The target is a DUF4188 domain-containing protein from Bacillaceae. Its binding site is a largely hydrophobic stretch of helices, strands and loops, dotted with lysines. All structures and binding effects here are a model's predictions, presumably reasonable but not measured.

Target sequence: MKQIYAPPHTVLPDKPLTVFIIDMRVNKPLSVKNWFPVFKAMGPMIKELYENKDSGFYSLETMFGWKSIHLVQYWESEEKLFAYAHEDRHRKAWKTFMQLARRSTVAGIYHETYAVNSYEAIYANMPKFGLAKAAGHVPVTADTRQAAARMRASREQKTE

Starting binder, a 76-residue minibinder: MSIQRLTFDEFADQMESDASDDGLPIEASSFDDDDVRFAVVFPAAPGLYFVALLDFDGDVTFYAISDPDDLERVRR

Structure prediction before any mutation:
């Protein structure tokens, strides 16, 4: 069982952050043989991200929605994310995804990249999750109780 | 027996013949430790769930499960 942090926790705005969202949607789940190769590739790719020291990768969360598997990835910078994306193994996996997408509408894929200027977070009765897993977390104090105050601190730290 | 392990071909064929198109996944879980596996559950009919467990080495195990309480057992 994961540790639950009962007092509210937050993340200090002291790390650079790029957020990368990539999603696989299984549009026709009964066509298992067509979407399965993409699904099977996810495990080894996630393992490589965690094993690749100094890549700039912090962590990821896998989230499930209706017919969708979302990977929310936390990175140090755009530059390091894009350097990883240009590695031969990652390009090969992307070609496999695109070949399947061109042949049918059985599976879909998208990604979005956000270079984050400012951020704030709050966690109550949560294990380490999301940005707290990526960047660490601290108990809330009087100075970090309100979302507006946390976001102002983030903006001020970036401009300073 | 409530839990039946399937080969990939059995899983694919039974999904095509017995599964509903209602959702993928309906309930999915991951374990955030070194042994993290993705469990993806496909509800096929009342009392029939197809399950694929993916690990970080790329190994996948397939099940047909007839008792929803047994979904927790396959997560181990």
């Amino acid at each position: 069982m994961k540790q639950i942090y009962a007092p509210p926790h937050t993340v200090l705005p002291d790390k650079p952050l790029t957020v990368f969202i990539i999603d696989m949607r299984v549009n026709k789940p009964l066509s298992v043989k067509n979407w399965f190769p993409v699904f099977k590739a996810m495990g080894p790719m996630i393992k490589e991200l965690y094993e690749n020291k100094d890549s700039g990768f912090y962590s990821l969360e896998t989230m499930f929605g209706w017919k969708s598997i979302h990977l929310v990835q936390y990175w140090e910078s755009e530059e390091k994310l894009f350097a990883y994306a240009h590695e031969d193994r990652h390009r090969k996996a992307w070609k496999t995804f695109m070949q399947l997408a061109r042949r049918s509408t059985v599976a879909g894929i998208y990604h979005e990249t956000y270079a984050v200027n400012s951020y704030e977070a709050i966690y109550a009765n949560m294990p380490k999750f999301g940005l707290a897993k990526a960047a660490g977390h601290v108990p809330v104090t009087a100075d970090t109780r309100q979302a507006a105050a946390r976001m102002r601190a983030s903006r001020e730290q970036k401009t300073e | 027996m409530s839990i039946q392990r399937l080969t990939f071909d059995e899983f694919a064929d039974q999904m095509e013949s017995d599964a509903s198109d209602d959702g993928l996944p309906i309930e999915a879980s991951s374990f955030d430790d070194d042994d993290v596996r993705f469990a993806v559950v496909f509800p096929a009919a009342p009392g029939l769930y197809f399950v694929a467990l993916l690990d970080f080495d790329g190994d996948v195990t397939f099940y047909a499960i007839s008792d929803p309480d047994d979904l927790e057992r396959v997560r181990r």

Each candidate makes several changes to the current lead, initially this starting binder, and replaces it only if it fares better.

Binder Phe8 rests on the target's Lys33 and Phe36, Leu24 on Val26, Pro29 and Lys67, Asp32 on Lys2, and Phe38 on Met42, Ile46, Thr62 and Phe64. Do F8Q, L24P, D32S and F38I weaken or strengthen the predicted association?

They weaken it, and no reliable pose emerges. Losing aromatic bulk, a salt bridge and possibly Leu24's backbone hydrogen bond may be too much at once.

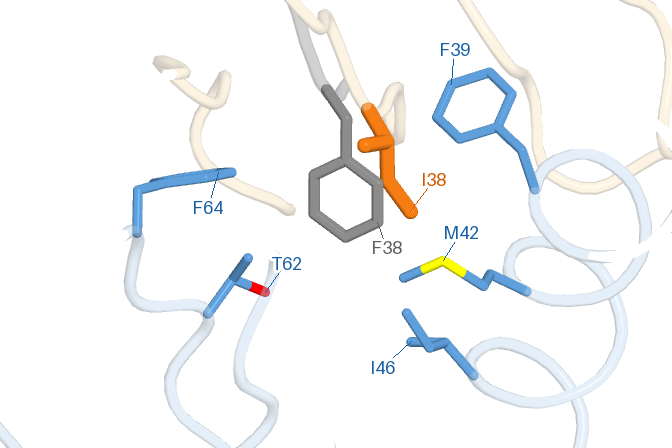
F38I beside target Phe39, Met42, Ile46, Thr62 and Phe64, with the old side chain gray, the new one orange and the target blue. Throughout, dashed lines are the polar contacts of just the one model drawn; only those that persist from model to model count as bonds in the text.

Does F38I, paired with F56M in a loop touching the target's Ile46 and Lys47, make a weaker predicted binder?

No, a stronger one, which becomes the current lead. Binder Ile38 grazes the target's Phe39, Met42, Ile46 and Ile69, while Met56 keeps Lys47. Binder Phe11 gains target Trp35, so slimmer side chains may let the surfaces settle together.

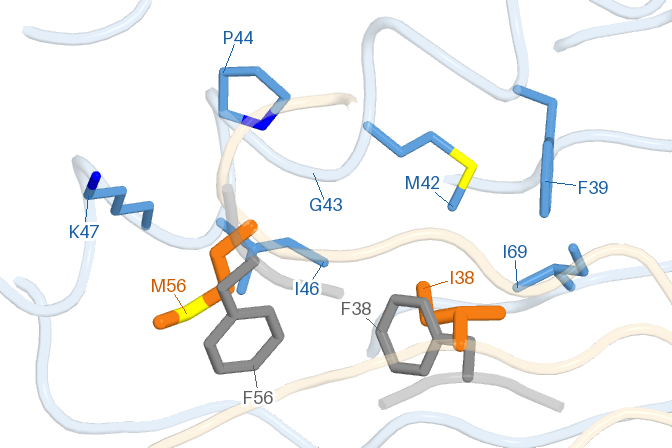
F38I and F56M near target Phe39, Met42, Ile46, Lys47 and Ile69.

What verdict would you give M15L and F42W, where the binder's helical Met15 covers the target's Pro29, Leu30 and Val32, and its Phe42 meets Pro29 and Trp35?

Very unfavourable: predicted binding drops sharply and the pose is uncertain. Both residues adjoin target Pro29, where a new branch and a larger ring may not fit together.

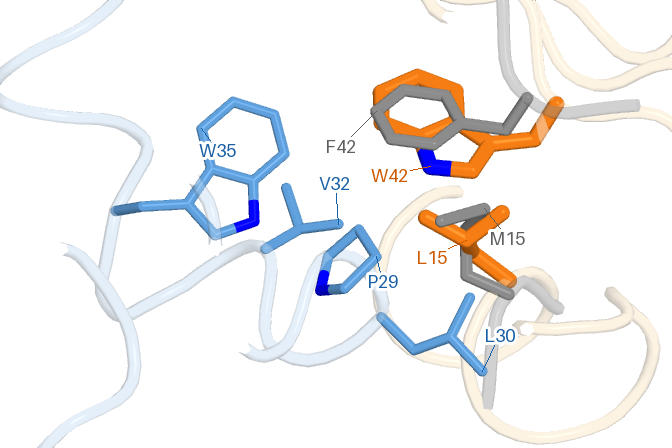
M15L and F42W by target Pro29, Leu30, Val32 and Trp35.

Binder Ala28 touches the target's Phe64, Val40 and Ala52 flank Phe39, and Phe42 meets Pro29 and Trp35. Would A28S, V40Y, F42M and A52M give a firmer predicted hold than the current lead?

No, a looser one, without a dependable pose. Enlarging both neighbours of target Phe39 could overcrowd it.

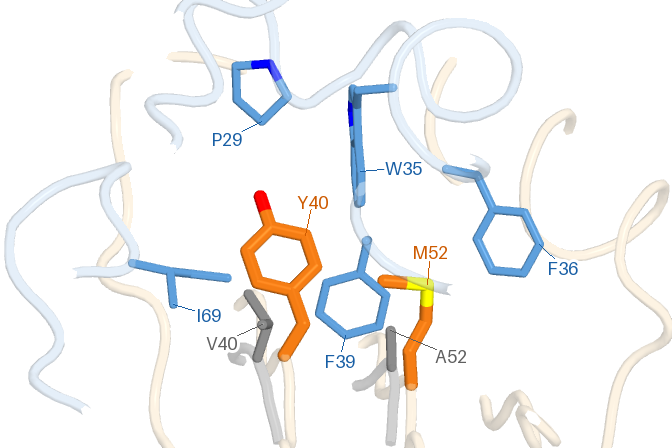
V40Y and A52M among target Trp35, Phe36, Phe39 and Ile69.

Do M15I, against the target's Pro29, Leu30 and Val32, and A52R, against Phe39, weaken or strengthen the modelled association?

They weaken it greatly, leaving no trustworthy pose. Arginine probably puts charge in a greasy spot, and isoleucine is less adaptable than methionine.

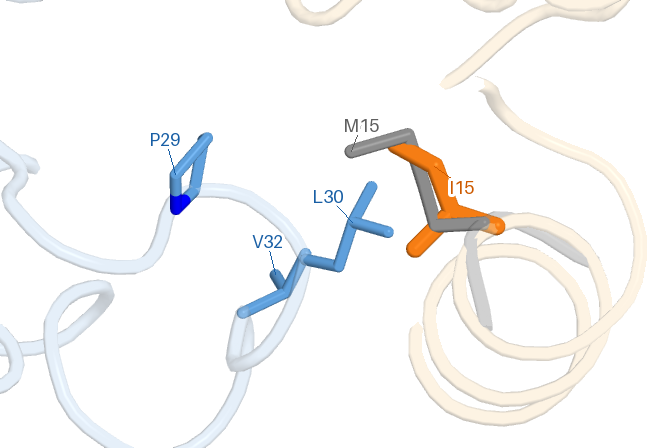
M15I beside target Pro29, Leu30 and Val32.

Binder Glu27 has no lasting contact, and Val40, on a strand, touches the target's Phe39. Do E27G and V40M make a weaker predicted binder?

No, a stronger one, and both changes carry forward. Binder Met40 reaches the target's Val26, Trp35, Phe39 and Ile69, while Gly27 brushes Phe64. A long, flexible side chain plausibly fills space that valine leaves empty, though glycine may also help.

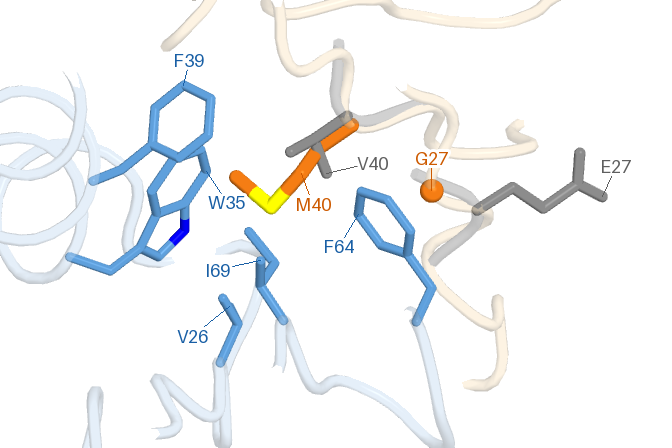
V40M and E27G with target Val26, Trp35, Phe39, Phe64 and Ile69.

How would you judge P25Y and A39G, given that binder Pro25 lies against the target's Lys67 and Ala39 skims Phe64?

Unfavourably: predicted binding falls. Binder Tyr25 only grazes target Phe64, and Gly39 has no stable contact. Removing a proline and adding a glycine may loosen the loop and strand.

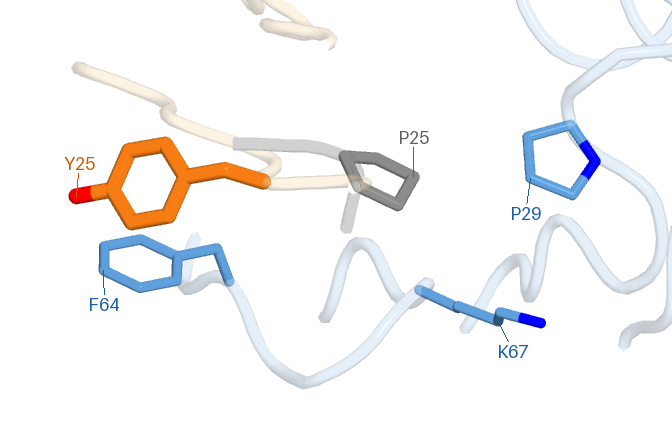
P25Y near target Pro29, Phe64 and Lys67.

Binder Glu16 just reaches the target's Leu30, and Asp55 just reaches Gly43. I'm curious: do E16D and D55S leave the target more firmly bound in the model?

No, less firmly. Both light contacts persist, and the small shifts elsewhere do not clearly explain the loss.

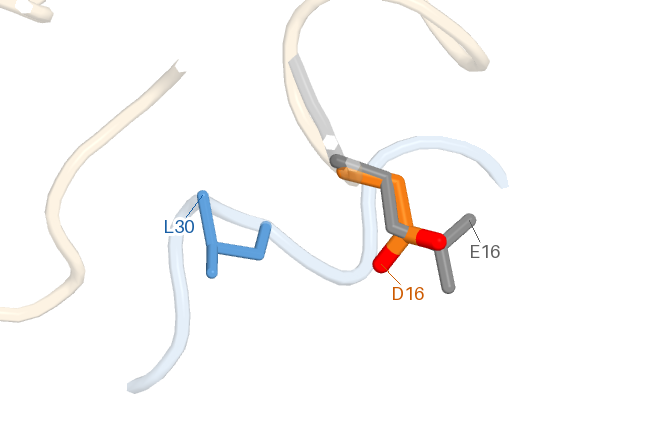
E16D beside target Leu30.

Do P25K, at the contact with target Lys67, and A52I, now only brushing target Phe39, weaken or strengthen the predicted association?

They weaken it markedly. Binder Lys25 loses its contact, perhaps repelled by the target lysine. Ile52 presses on the target's Phe36 and Phe39, but the binder's first helix loses Trp35 and Pro29, suggesting that the added bulk acts as a wedge.

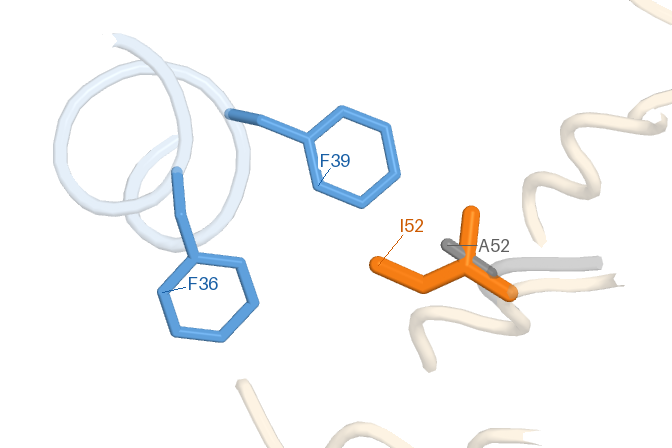
A52I against target Phe36 and Phe39.

Binder Phe8 covers the target's Val32, Lys33 and Phe36, Val36 meets Ile46, Phe42 meets Pro29 and Trp35, and Phe62 meets Phe36. Do F8M, V36F, F42W and F62L make a weaker predicted binder?

Yes, weaker. The new residues keep most partners, though binder Met8 loses target Lys33. Removing both aromatic rings around target Phe36 may worsen the fit.

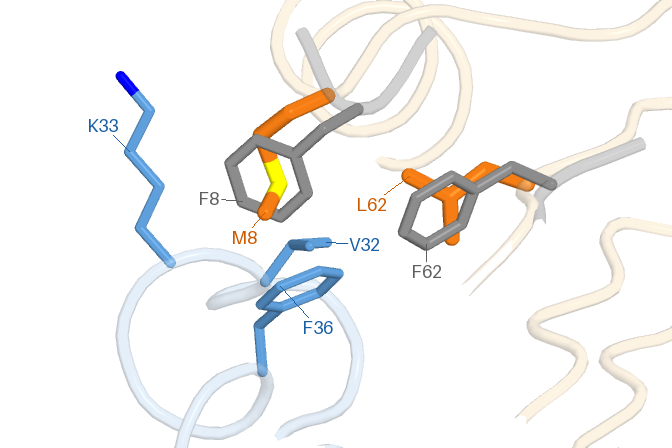
F8M and F62L around target Val32, Lys33 and Phe36.

Binder Ile38 sits on the target's Phe39, Thr62 and Phe64, Asp57 forms a salt bridge with Lys47, and Asp55 and Asp59 skim Gly43 and Lys40. What is the verdict on I38T, D55A, D57N and D59A?

Strongly unfavourable in the prediction, with no convincing pose. A polar group enters the hydrophobic centre while acids near target lysines disappear, and either could be costly.

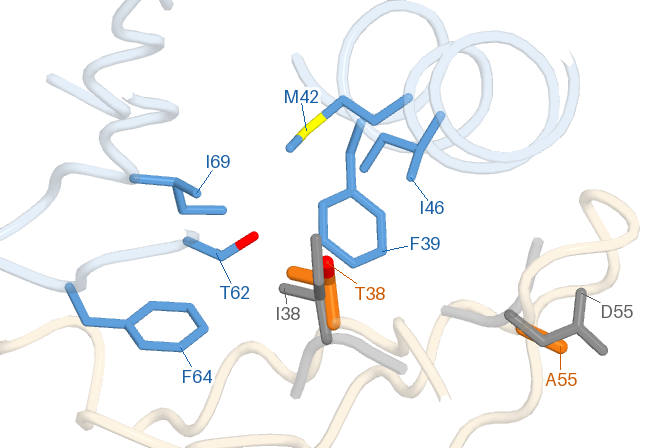
I38T and D55A near target Phe39, Met42, Ile46, Thr62 and Phe64.

In the binder's loops, Asp33 leans on the target's Tyr50, and Met56 on Ile46 and Lys47. Are D33L and M56A expected to hold the target more firmly?

No, less firmly. Binder Leu33 merely grazes target Tyr50 and Leu60. Ala56 keeps Lys47 but is apparently too short to cover Ile46.

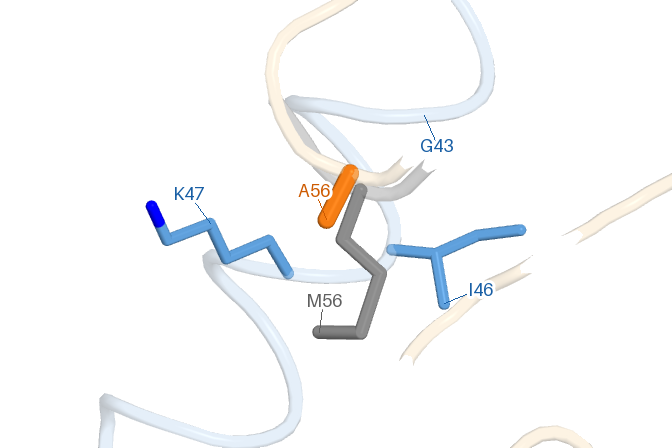
M56A with target Gly43, Ile46 and Lys47.

Binder Phe31 brushes the target's Lys2 and Lys133, Ala52 brushes Phe39, Asp57 pairs with Lys47, and Gly58's backbone hydrogen-bonds to Lys40. Do F31L, A52M, D57E and G58R weaken or strengthen the computed association?

They weaken it severely. Binder Glu57 preserves the salt bridge, but Leu31 and Arg58 lose contact. Met52 meets the target's Trp35, Phe36 and Phe39 while binder Phe11 loses Trp35, again suggesting crowding.

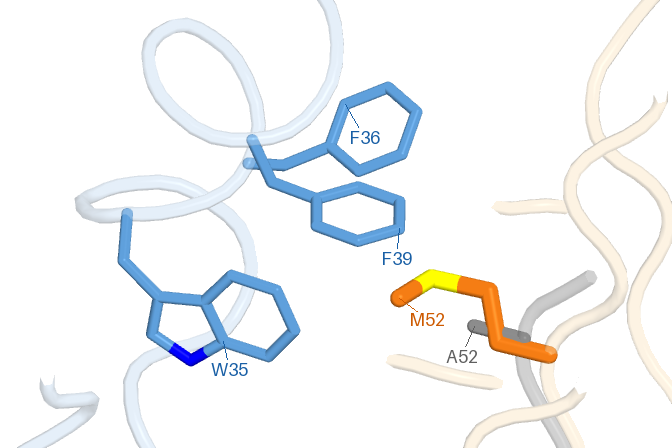
A52M among target Trp35, Phe36 and Phe39.

Do D33I, at the contact with target Tyr50, and D55E, lightly touching target Gly43, make a weaker predicted binder?

Yes, weaker. Neither new residue keeps a contact, and binder Leu24 and Pro25 slip off the target's Trp66 and Lys67. The whole pose may have shifted.

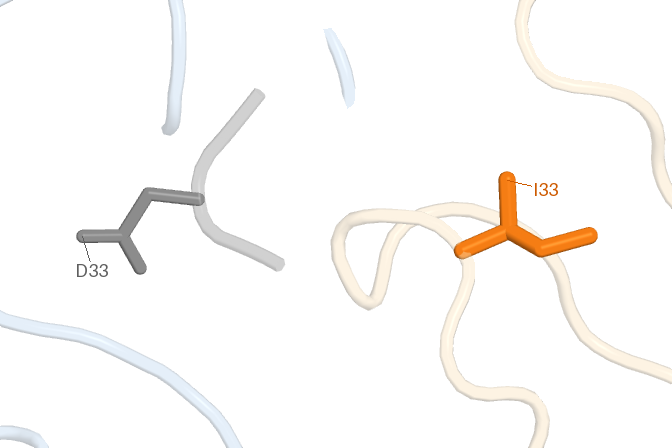
D33I, with the old binder laid onto the new pose and no target residue near enough to draw.

Binder Ala28 skims the target's Phe64, Ser29 lies on Thr62 and Phe64, Phe31 brushes Lys2 and Lys133, and Leu53 has no regular partner. What verdict would you give A28S, S29A, F31D and L53I?

Favourable: predicted binding rises, and this candidate becomes the current lead. Positions 28, 29 and 53 keep their contact patterns. Binder Asp31 makes a backbone hydrogen bond with target Lys2, and Asp33 gains target Lys133. An acid probably suits this positive edge better than a ring, though no change is tested alone.

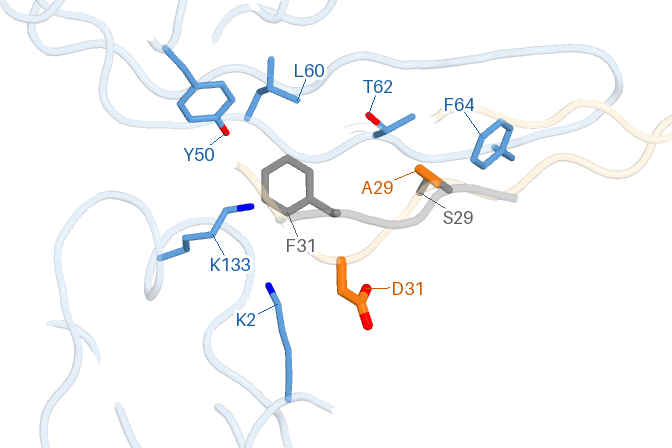
F31D and S29A near target Lys2, Thr62, Phe64 and Lys133.

Binder Asp33 now touches the target's Tyr50 and forms a salt bridge with Lys133, while terminal Arg76 has no steady contact. Do D33P and R76Q tighten the predicted hold?

No, they loosen it. Binder Pro33 keeps target Tyr50 but loses Lys133, and Gln76 stays clear of the target. The missing charge is a likely cause, though binder Asp31 trades its backbone bond for a salt bridge with target Lys2.

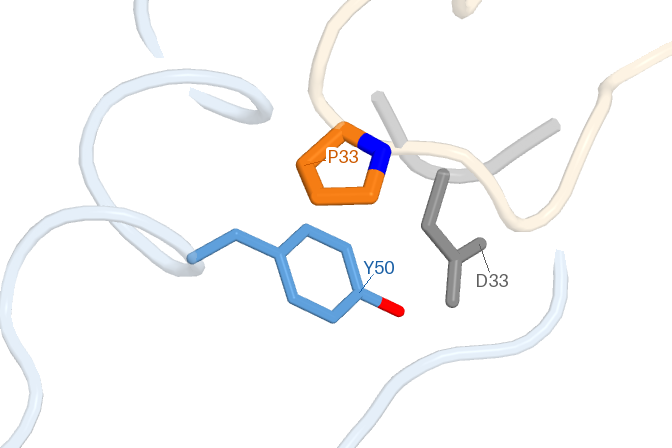
D33P beside target Tyr50, with the old binder laid onto the new pose.

Binder Asp32 now has no stable partner, while Val60, on a strand, nestles against the target's Phe36, Phe39 and Lys40. Do D32T and V60S weaken or strengthen the predicted association?

They weaken it greatly. Binder Thr32 stays out of contact, and Ser60 retains only target Phe36. A small polar side chain probably leaves this hydrophobic patch poorly covered.

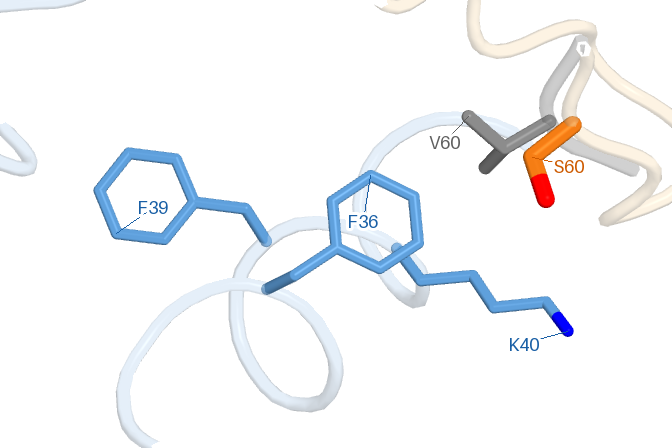
V60S by target Phe36, Phe39 and Lys40.

The best design overall carries E27G, A28S, S29A, F31D, F38I, V40M, L53I and F56M. It is predicted to bind far better than the starting binder, with a confidently modelled interface.

Final binder: MSIQRLTFDEFADQMESDASDDGLPIGSASDDDDDVRIAMVFPAAPGLYFVAILDMDGDVTFYAISDPDDLERVRR

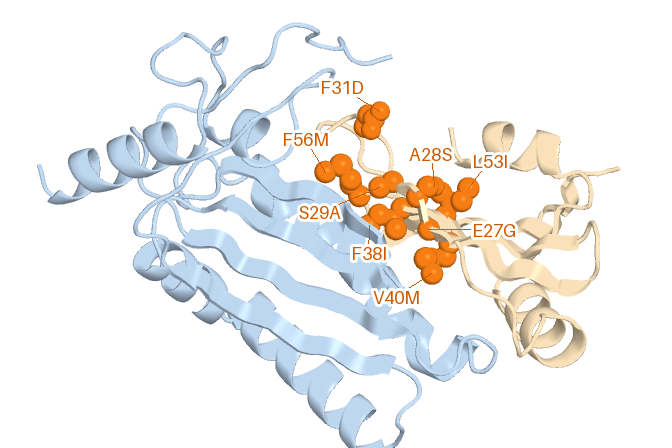
The final complex, with the target pale blue, the binder pale orange and the side chains that differ from the start as orange spheres.

What does this target want from a binder?

The predictions favour a closely fitted hydrophobic centre. Binder Phe8, Phe11, Phe42 and Phe62 supply rings around the target's Val32, Trp35 and Phe36, with flexible Met15 over Pro29. Met40, Leu54 and Val60 surround target Phe39. Small Ala29 and aliphatic Ile38 cover target Thr62 and Phe64, and Met56 reaches Ile46.

At the rim, they favour acids and backbone bonds facing lysines: binder Asp31 at target Lys2, Asp33 at Lys133, Asp57 at Lys47 and Gly58 at Lys40. Binder Pro25 is worth keeping against target Lys67.

They argue against enlarging binder Ala52, branching position 15, putting polar residues at 38 or 60, and making 33 nonpolar. These changes always come in groups, so each lesson is an inference, but together they suggest that extra contacts help only when the existing packing survives.